# Side-chain changes in a nanobody against ribosomal protein eL33

The target is eL33, a protein of the large ribosomal subunit, from the archaeon Vulcanisaeta.

Target sequence: MSTQIRTIKARIYSIRRGSIGYSRDAIIIVPGIETAIDAAKFINAKVIWRSKTGAEIIGSVLKVWGKHGQLLVRFRRGLPGQALGDTVDLIL

Starting nanobody (VHH) sequence: QLQLVESGGGLVQAGGSMRLSCAASRNIDDYVMGWHRQAPGKQRELVAKIYDDSAYYADSVKGRFTISRDNTKNTVYLQMNSLKVEDTAVYYCAAHDIDRDATYWGQGTQVTVSS

Predicted structure:
């Protein structure tokens, strides 16, 4: 049997700012994922944020963040501040 | 260009242990590092992956294998315990560069588990 690609919705919980401007890093929350152990499977998962106009910013999950299953994501470009709270796609 | 060289493979009896190493040609702090394996006639599969202190393991190796890294030596390890015949494969080190969406692979090291 072939393995199906799974797309999971998550939310941007915070956007980290660097000292010189926009940060490429954000913290996301995956519904139903509440522990570090359950979150670890998402390491290296592809993350896609889509603007209201359809532009895409792609990133990757780097690591589990904290004890409650949040994830640190690094995007290829900085997110606009309005991305805070937006839904993103995680692809396993 | 990031180059990866695996070592530590060989022949081991079932129930035994083996440690693989992957030396990187440059700093690996910002890469997601991983081990994959490919058995004869099968597709390459993820074994484990790590970034900083966060690691994930395939179900088939949980509790038996441990991935770790030493960033001062630009080296990633795979400690394999309680080895089974089905662990026989070529093991590949991988580094994922999120900026380029590219994966760098080593040439692999053969692990053979005899019964």
């Amino acid at each position: 049997m072939s393995t199906q690609i799974r797309t999971i919705k998550a939310r941007i919980y915070s956007i980290r700012r660097g000292s010189i401007g926009y940060s490429r890093d954000a913290i996301i929350i995956v519904p139903g994922i509440e522990t570090a152990i359950d979150a670890a499977k998402f390491i290296n998962a592809k993350v896609i944020w889509r603007s209201k106009t359809g532009a895409e910013i792609i990133g990757s999950v780097l690591k589990v963040w904290g004890k409650h299953g949040q994830l640190l994501v690094r995007f290829r470009r900085g997110l606009p501040g309005q991305a805070l709270g937006d839904t993103v796609d995680l692809i396993l | 260009q990031l180059q990866l060289v695996e070592s530590g493979g060989g022949l081991v009896q079932a129930g035994g242990s083996m440690r693989l190493s992957c030396a990187a040609s440059r700093n690996i702090d910002d890469y997601v590092m991983g081990w994959h394996r490919q058995a004869p006639g099968k597709q390459r599969e993820l074994v484990a992956k790590i970034y900083d202190d966060s690691a994930y393991y395939a179900d088939s190796v949980k509790g038996r294998f441990t991935i770790s890294r030493d960033n001062t030596k630009n080296t990633v390890y795979l400690q394999m315990n309680s080895l089974k015949v089905e662990d026989t494969a070529v093991y590949y080190c991988a580094a994922h560069d999120i900026d380029r969406d590219a994966t760098y692979w080593g040439q692999g090291t053969q692990v053979t588990v005899s019964s």

Numbering runs sequentially along each chain and follows no antibody scheme. The site on the target comprises helix residues Ala40 and Lys41, strand residues Asn44, Lys46, Ser60 to Val64 and Arg74, and loop residues Arg24, Ile43 and Arg76. It mixes many basic side chains with some hydrophobic and neutral polar ones.

All structures and binding outcomes here are predicted by computation, and none is measured. Each design is made from, and compared with, the baseline, meaning the best design so far. Mutations are always in the nanobody.

## V32I

V32I, in CDR1, is predicted to be helpful. Val32 rests against target Asn44, and Ile32 keeps that contact while also reaching target Leu62. Isoleucine has valine's beta branch and an extra carbon, which probably extends the hydrophobic packing without disturbing the fit. The mutation enters the baseline.

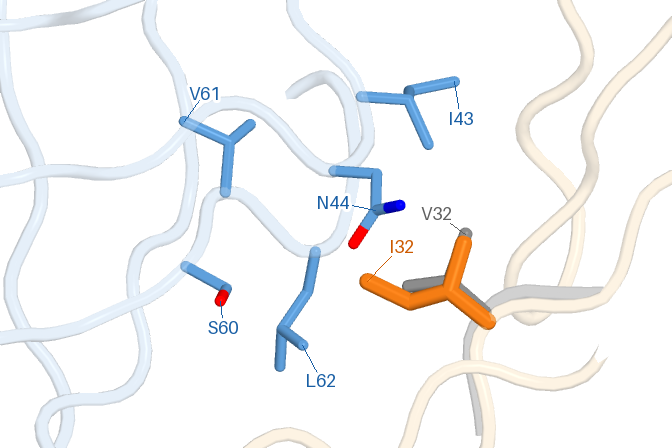
V32I beside target Ile43, Asn44 and Ser60 to Leu62, with the old side chain gray, the new one orange and target residues blue. The close-ups each come from a single predicted structure, whose polar contacts are dashed; the discussion ignores those that don't recur across predictions.

## Y51L and I98T

Combining Y51L in CDR2 with I98T in CDR3 scores far below the baseline. Tyr51 lies against target Leu62 and Lys63, while Ile98 meets target Ser60 and Leu62 and makes a backbone hydrogen bond to target Arg76. The variant cannot be placed reliably on the target. Both mutations shrink side chains that cover Leu62, a plausible cost, but their effects cannot be separated.

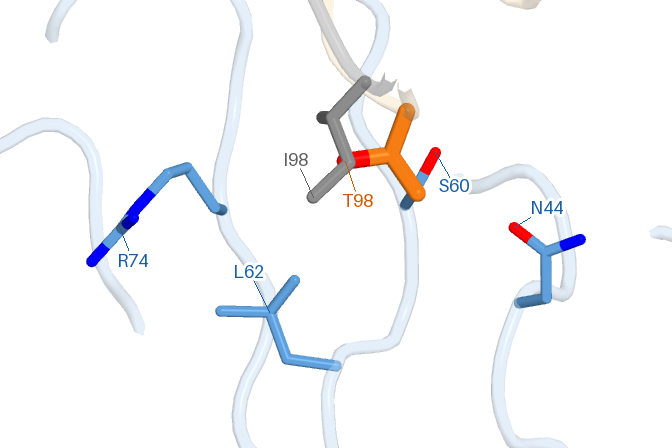
I98T, laid onto the earlier design's pose, with target Asn44, Ser60, Leu62 and Arg74.

## D30W

The calculation strongly disfavors D30W in CDR1. Asp30, which forms a salt bridge with target Arg74 in the starting design, only grazes it in this baseline. With tryptophan, no dependable binding arrangement emerges. Lost charge attraction, the bulk of the indole ring, or both may be responsible.

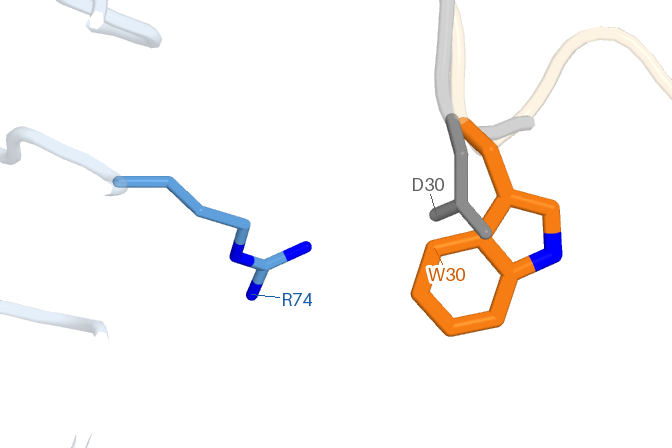
D30W with target Arg74.

## D30E and H96N

With D30E in CDR1 and H96N in CDR3, the modelled interface improves. Glu30 carries aspartate's charge on a longer arm and turns a marginal contact with target Arg74 into a salt bridge. Asn96 still sits against target Asn44, though without the hydrogen bond that His96 makes. Nearby, nanobody Ile98 gains contact with Arg74 and loses its backbone hydrogen bond to target Arg76. This design alone cannot apportion the credit, and both mutations are carried forward.

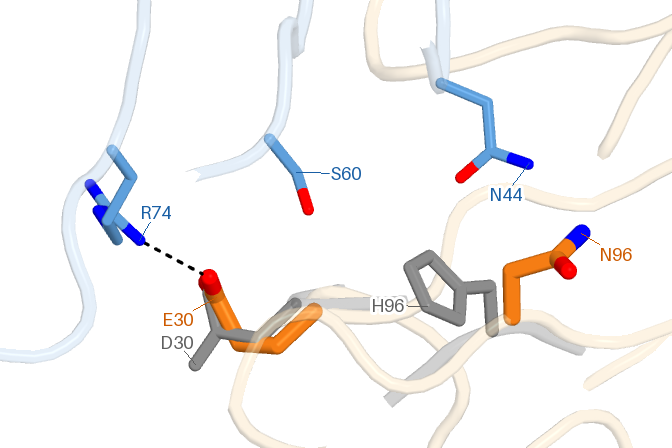
H96N and D30E with target Asn44, Ser60 and Arg74.

## A55W

A55W, in CDR2, is predicted to be harmless, scoring about level with the baseline. Alanine and tryptophan alike only brush target Ala40 and Ile43. The ring apparently finds room without adding useful packing, and the baseline keeps Ala55.

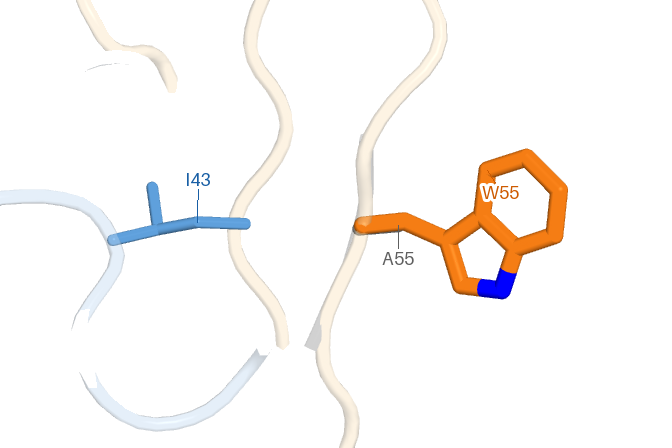
A55W with target Ile43.

## S54T

S54T, in CDR2, makes the nanobody much less likely to bind, by the model. Ser54 nestles against target Lys63 and hydrogen-bonds to the backbone of target Val64, whereas the threonine variant has no trustworthy placement. The hydroxyl is retained, so the added methyl group may crowd this spot or alter the loop's preferred shape.

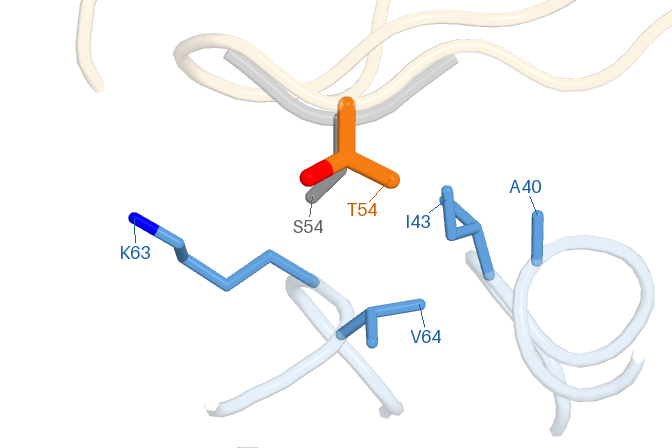
S54T among target Ala40, Ile43, Lys63 and Val64.

## D52N and D101L

Together, D52N in CDR2 and D101L in CDR3 are predicted to be very harmful. In the baseline, Asp52 presses against target Lys63 and pairs with its charge, and Asp101 forms salt bridges with target Lys46 and Arg76. The variant's position on the target is uncertain. Neutralizing acids that face a basic surface is a likely cause, although neither mutation can be singled out.

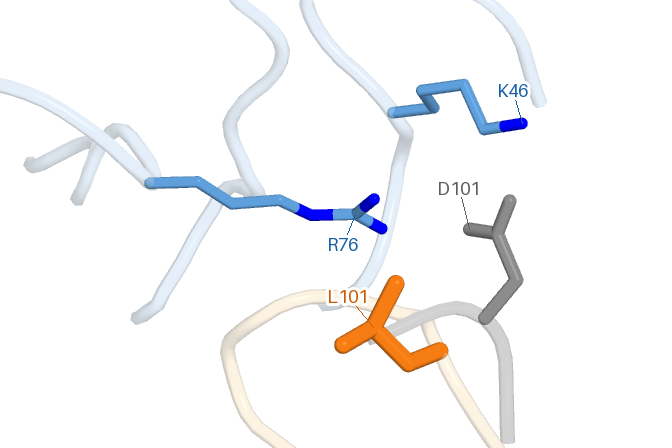
D101L, superimposed on the earlier design's pose, with target Lys46 and Arg76.

## S54N

S54N scores far below the baseline. Serine's contacts with target Lys63 and the Val64 backbone give way to a complex the model cannot settle. Asparagine can also form hydrogen bonds, but its larger amide presents them at different distances and angles, which may suit this position poorly.

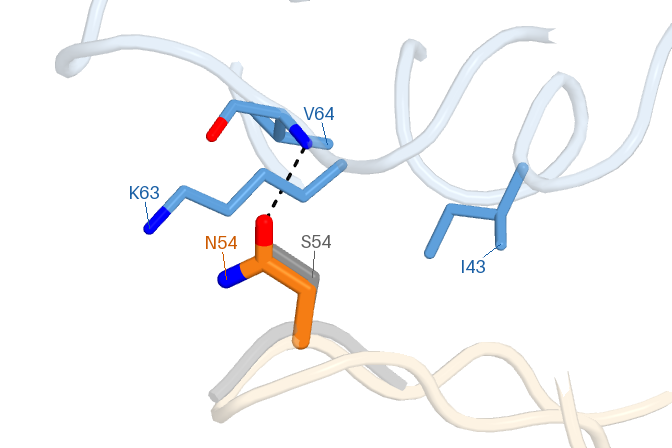
S54N with target Ile43, Lys63 and Val64.

## S54Q

The modelled interface deteriorates sharply with S54Q. Locally, little seems amiss: Gln54 keeps the contact with target Lys63 and the hydrogen bond to the target's Val64 backbone, and adds packing against Val64. Over in CDR3, however, Asp101 loses its salt bridge with target Arg76. Accommodating the longer side chain may shift the nanobody at the expense of another loop.

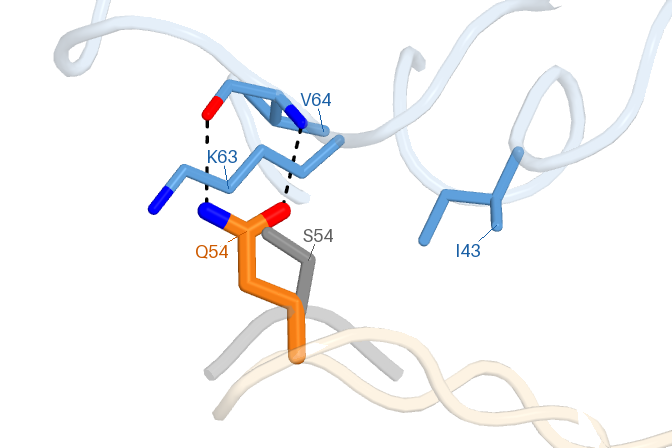
S54Q alongside target Ile43, Lys63 and Val64.

## D101Q

D101Q is heavily disfavored by the calculation. Gln101 hydrogen-bonds to target Ser60 and lies against target Arg76, but aspartate's salt bridges with target Lys46 and Arg76 are gone. Since a neutral polar residue stays in contact and still fares poorly, the negative charge appears to be what matters.

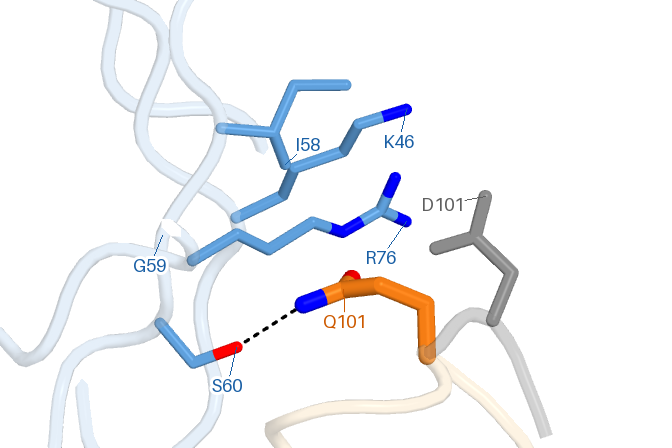
D101Q with target Lys46, Ile58, Gly59, Ser60 and Arg76.

## Y56D

By the model, Y56D in CDR2 leaves binding far less likely. Tyr56 leans on the target helix at Ala40 and Lys41, and the aspartate variant yields no reliable complex. A short carboxylate presumably cannot replace the ring's broad packing surface, even near a lysine. A basic target need not welcome an acid everywhere.

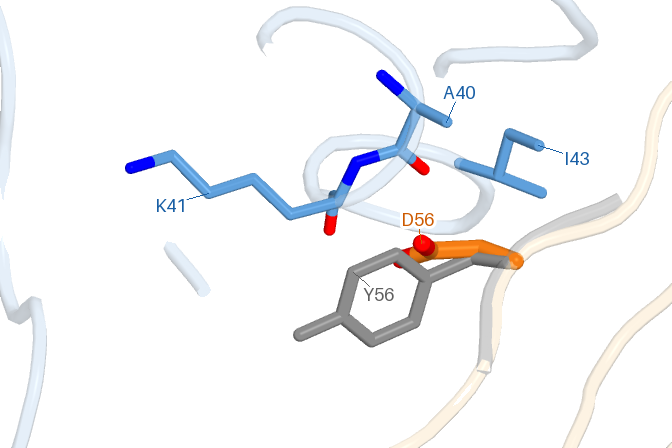
Y56D, laid onto the earlier design's pose, with target Ala40, Lys41 and Ile43.

## N96L

N96L, in CDR3, is predicted to do considerable harm. Asn96 adjoins target Asn44, while the leucine variant cannot be positioned with confidence. Leucine is roughly similar in shape but nonpolar, which suggests that a polar neighbor better suits the target's amide.

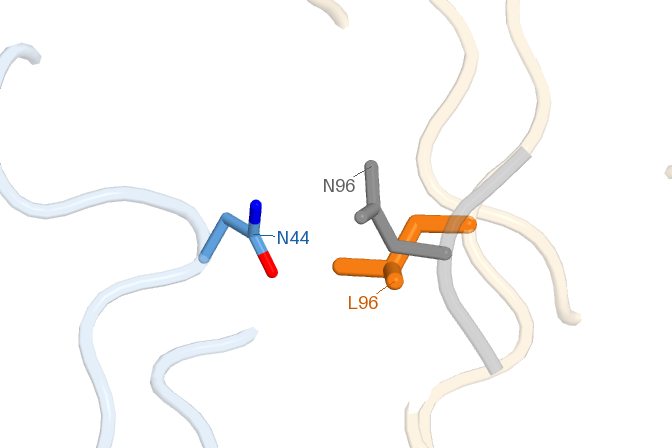
N96L with target Asn44.

## S54Y

The calculation strongly disfavors S54Y. No credible arrangement replaces the one in which serine touches target Lys63 and bonds to the backbone of target Val64. The aromatic ring is probably too large. Threonine, asparagine, glutamine and tyrosine differ in chemistry but all exceed serine in size, pointing to limited room.

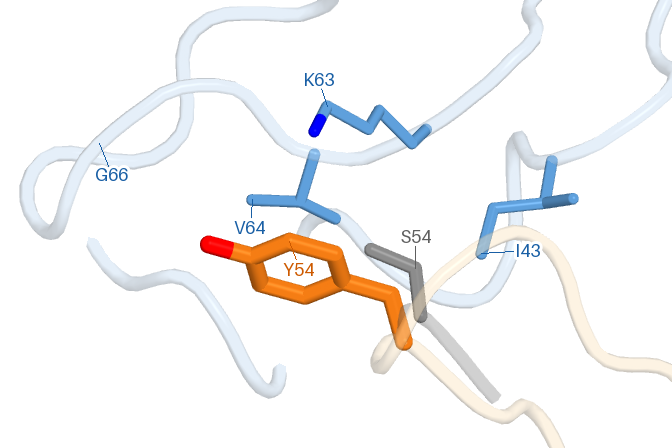
S54Y with target Ile43, Lys63, Val64 and Gly66.

## D53W

D53W, in CDR2, scores below the baseline. Asp53 forms a salt bridge with target Lys63, whereas Trp53 finds no lasting partner on the target. Nanobody Ile32 also loses its contact with target Leu62, so the cost may combine a missing charge pair with looser packing elsewhere.

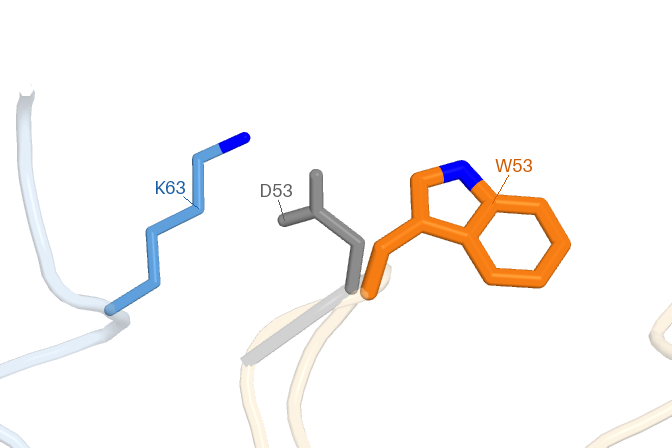
D53W with target Lys63.

## N96G and R100L

When CDR3 carries both N96G and R100L, the modelled interface deteriorates greatly. Gly96 gives up asparagine's contact with target Asn44. Arg100 only skims target Arg76, and Leu100 has no persistent contact. Nanobody Ile98 also parts from target Arg74. Glycine may leave a gap and loosen the loop, but a contribution from R100L cannot be excluded.

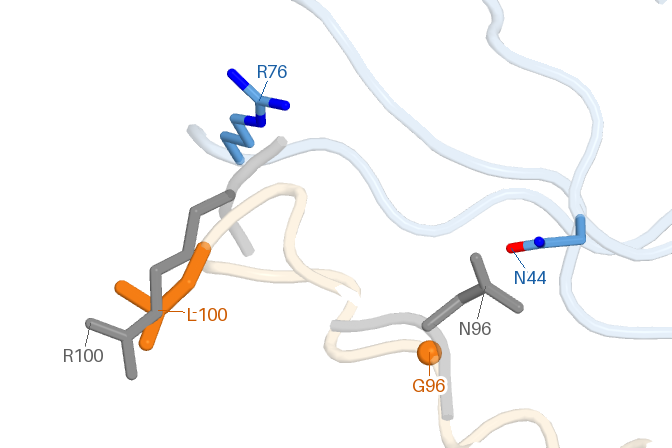
R100L and N96G with target Asn44 and Arg76.

## I32L

I32L, in CDR1, is predicted to be very harmful. Ile32 fits against target Asn44 and Leu62, yet its isomer leaves the model unsure where the nanobody sits. Valine and isoleucine both branch at the beta carbon, while leucine branches one carbon farther out. Shape therefore seems to matter here beyond simple hydrophobicity.

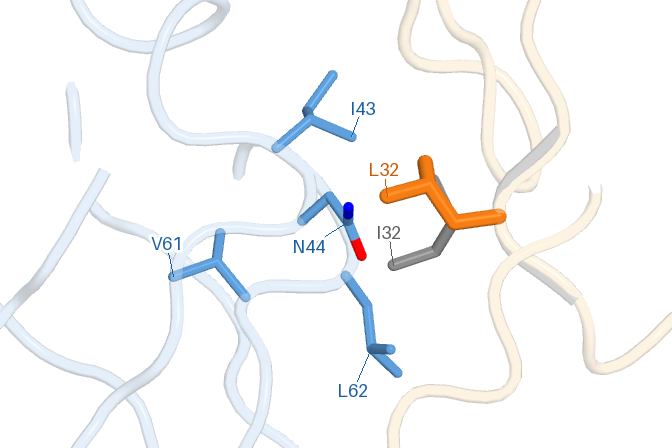
I32L, overlaid on the earlier design's pose, with target Ile43, Asn44, Val61 and Leu62.

## D99Y

D99Y, in CDR3, is favored by the calculation. Asp99 forms a salt bridge with target Arg24. Tyr99 instead lies against target Arg74 and makes a backbone hydrogen bond to target Arg76, and neighboring Ile98 gains a backbone hydrogen bond to target Ser60. Aromatic rings often pack well against arginine, and this contact, with a better-seated backbone, plausibly outweighs the lost charge pair. Tyr99 joins the baseline.

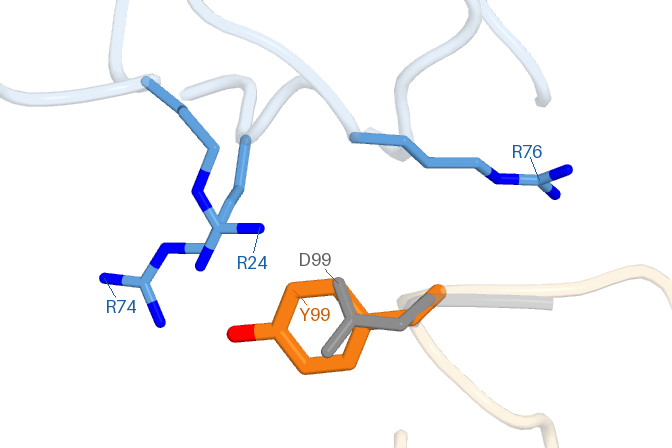
D99Y with target Arg24, Arg74 and Arg76.

## D97F

D97F, also in CDR3, scores about the same as the baseline. Neither aspartate nor phenylalanine makes sustained contact with the target, which probably explains why so large a chemical change matters so little. Asp97 stays.

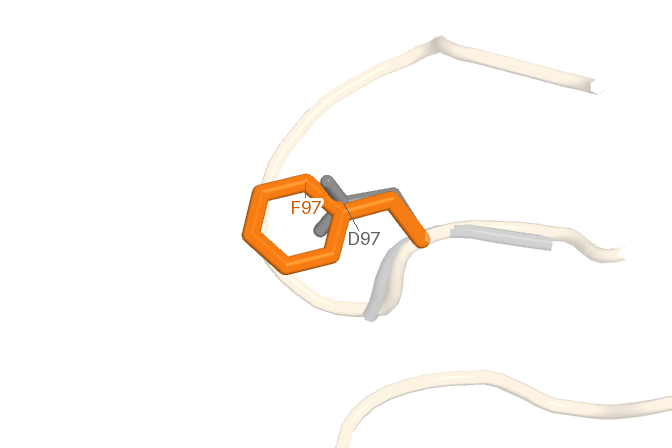
D97F, with no target residue near enough to be drawn.

## N96H

N96H, which restores the starting histidine, makes binding less likely, by the model. Either residue rests against target Asn44, and the differences lie farther along CDR3. Ile98 trades its backbone hydrogen bond to target Ser60 for packing there and gains a backbone hydrogen bond to target Arg76, while Tyr99 loses its own to Arg76. The larger ring may nudge the loop into a less favorable position. Asn96 stays, and this single change supports it over histidine in the present background.

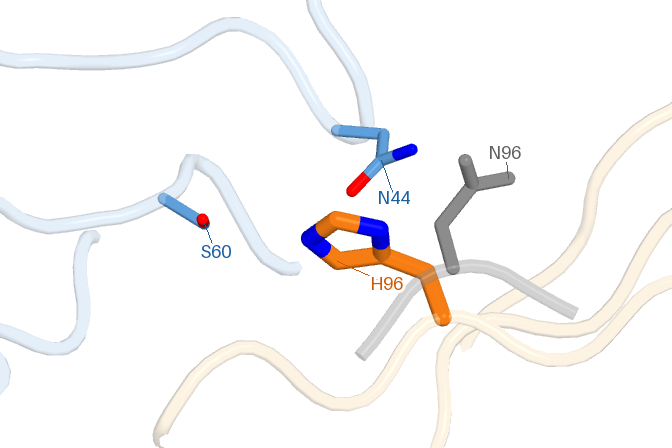
N96H with target Asn44 and Ser60.

## The final design

The best design overall carries D30E, V32I, H96N and D99Y. It scores far above the starting design, and its interface is predicted with confidence.

Final sequence: QLQLVESGGGLVQAGGSMRLSCAASRNIDEYIMGWHRQAPGKQRELVAKIYDDSAYYADSVKGRFTISRDNTKNTVYLQMNSLKVEDTAVYYCAANDIYRDATYWGQGTQVTVSS

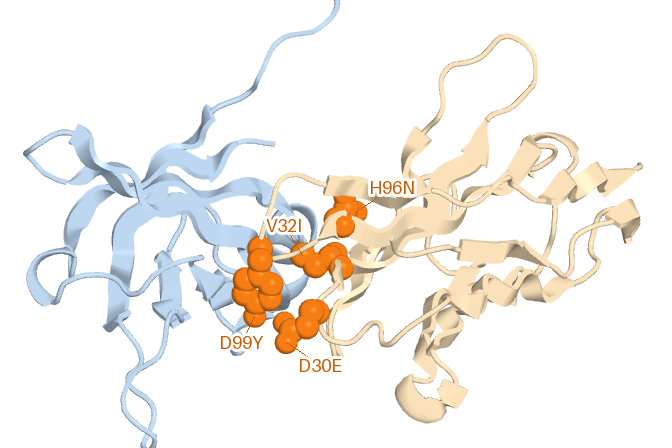
The whole final complex, with the target pale blue, the nanobody pale orange and the side chains that differ from the start as orange spheres.

## What this target wants from a binder

The predictions favor acids placed against particular basic residues: nanobody Asp52 and Asp53 at target Lys63, and nanobody Asp101 at target Lys46 and Arg76. Single mutations support Asp53 and Asp101, while Asp52 is changed only in a pair. The case for nanobody Glu30 is less clear, because it arrives with another mutation and its salt bridge is not among the final contacts. At position 99, a tyrosine against target Arg74 is preferred to an acid paired with target Arg24.

For packing, the favored nanobody gathers beta-branched Ile32, aromatic Tyr51 and aliphatic Ile98 around target Leu62, and sets the ring of Tyr56 against the target helix. Compact polar residues suit two other places: Ser54 at the backbone of target Val64, and Asn96 beside target Asn44. Nanobody Lys49 hydrogen-bonds to the backbone of target Lys41 and Ile43, though no mutation tests its importance.

The calculations argue against enlarging Ser54, neutralizing Asp101, or placing leucine at 32 or 96, aspartate at 56, or tryptophan at 30 or 53. Aromatic rings at 55 and 97, which scarcely meet the target or miss it altogether, bring no predicted gain.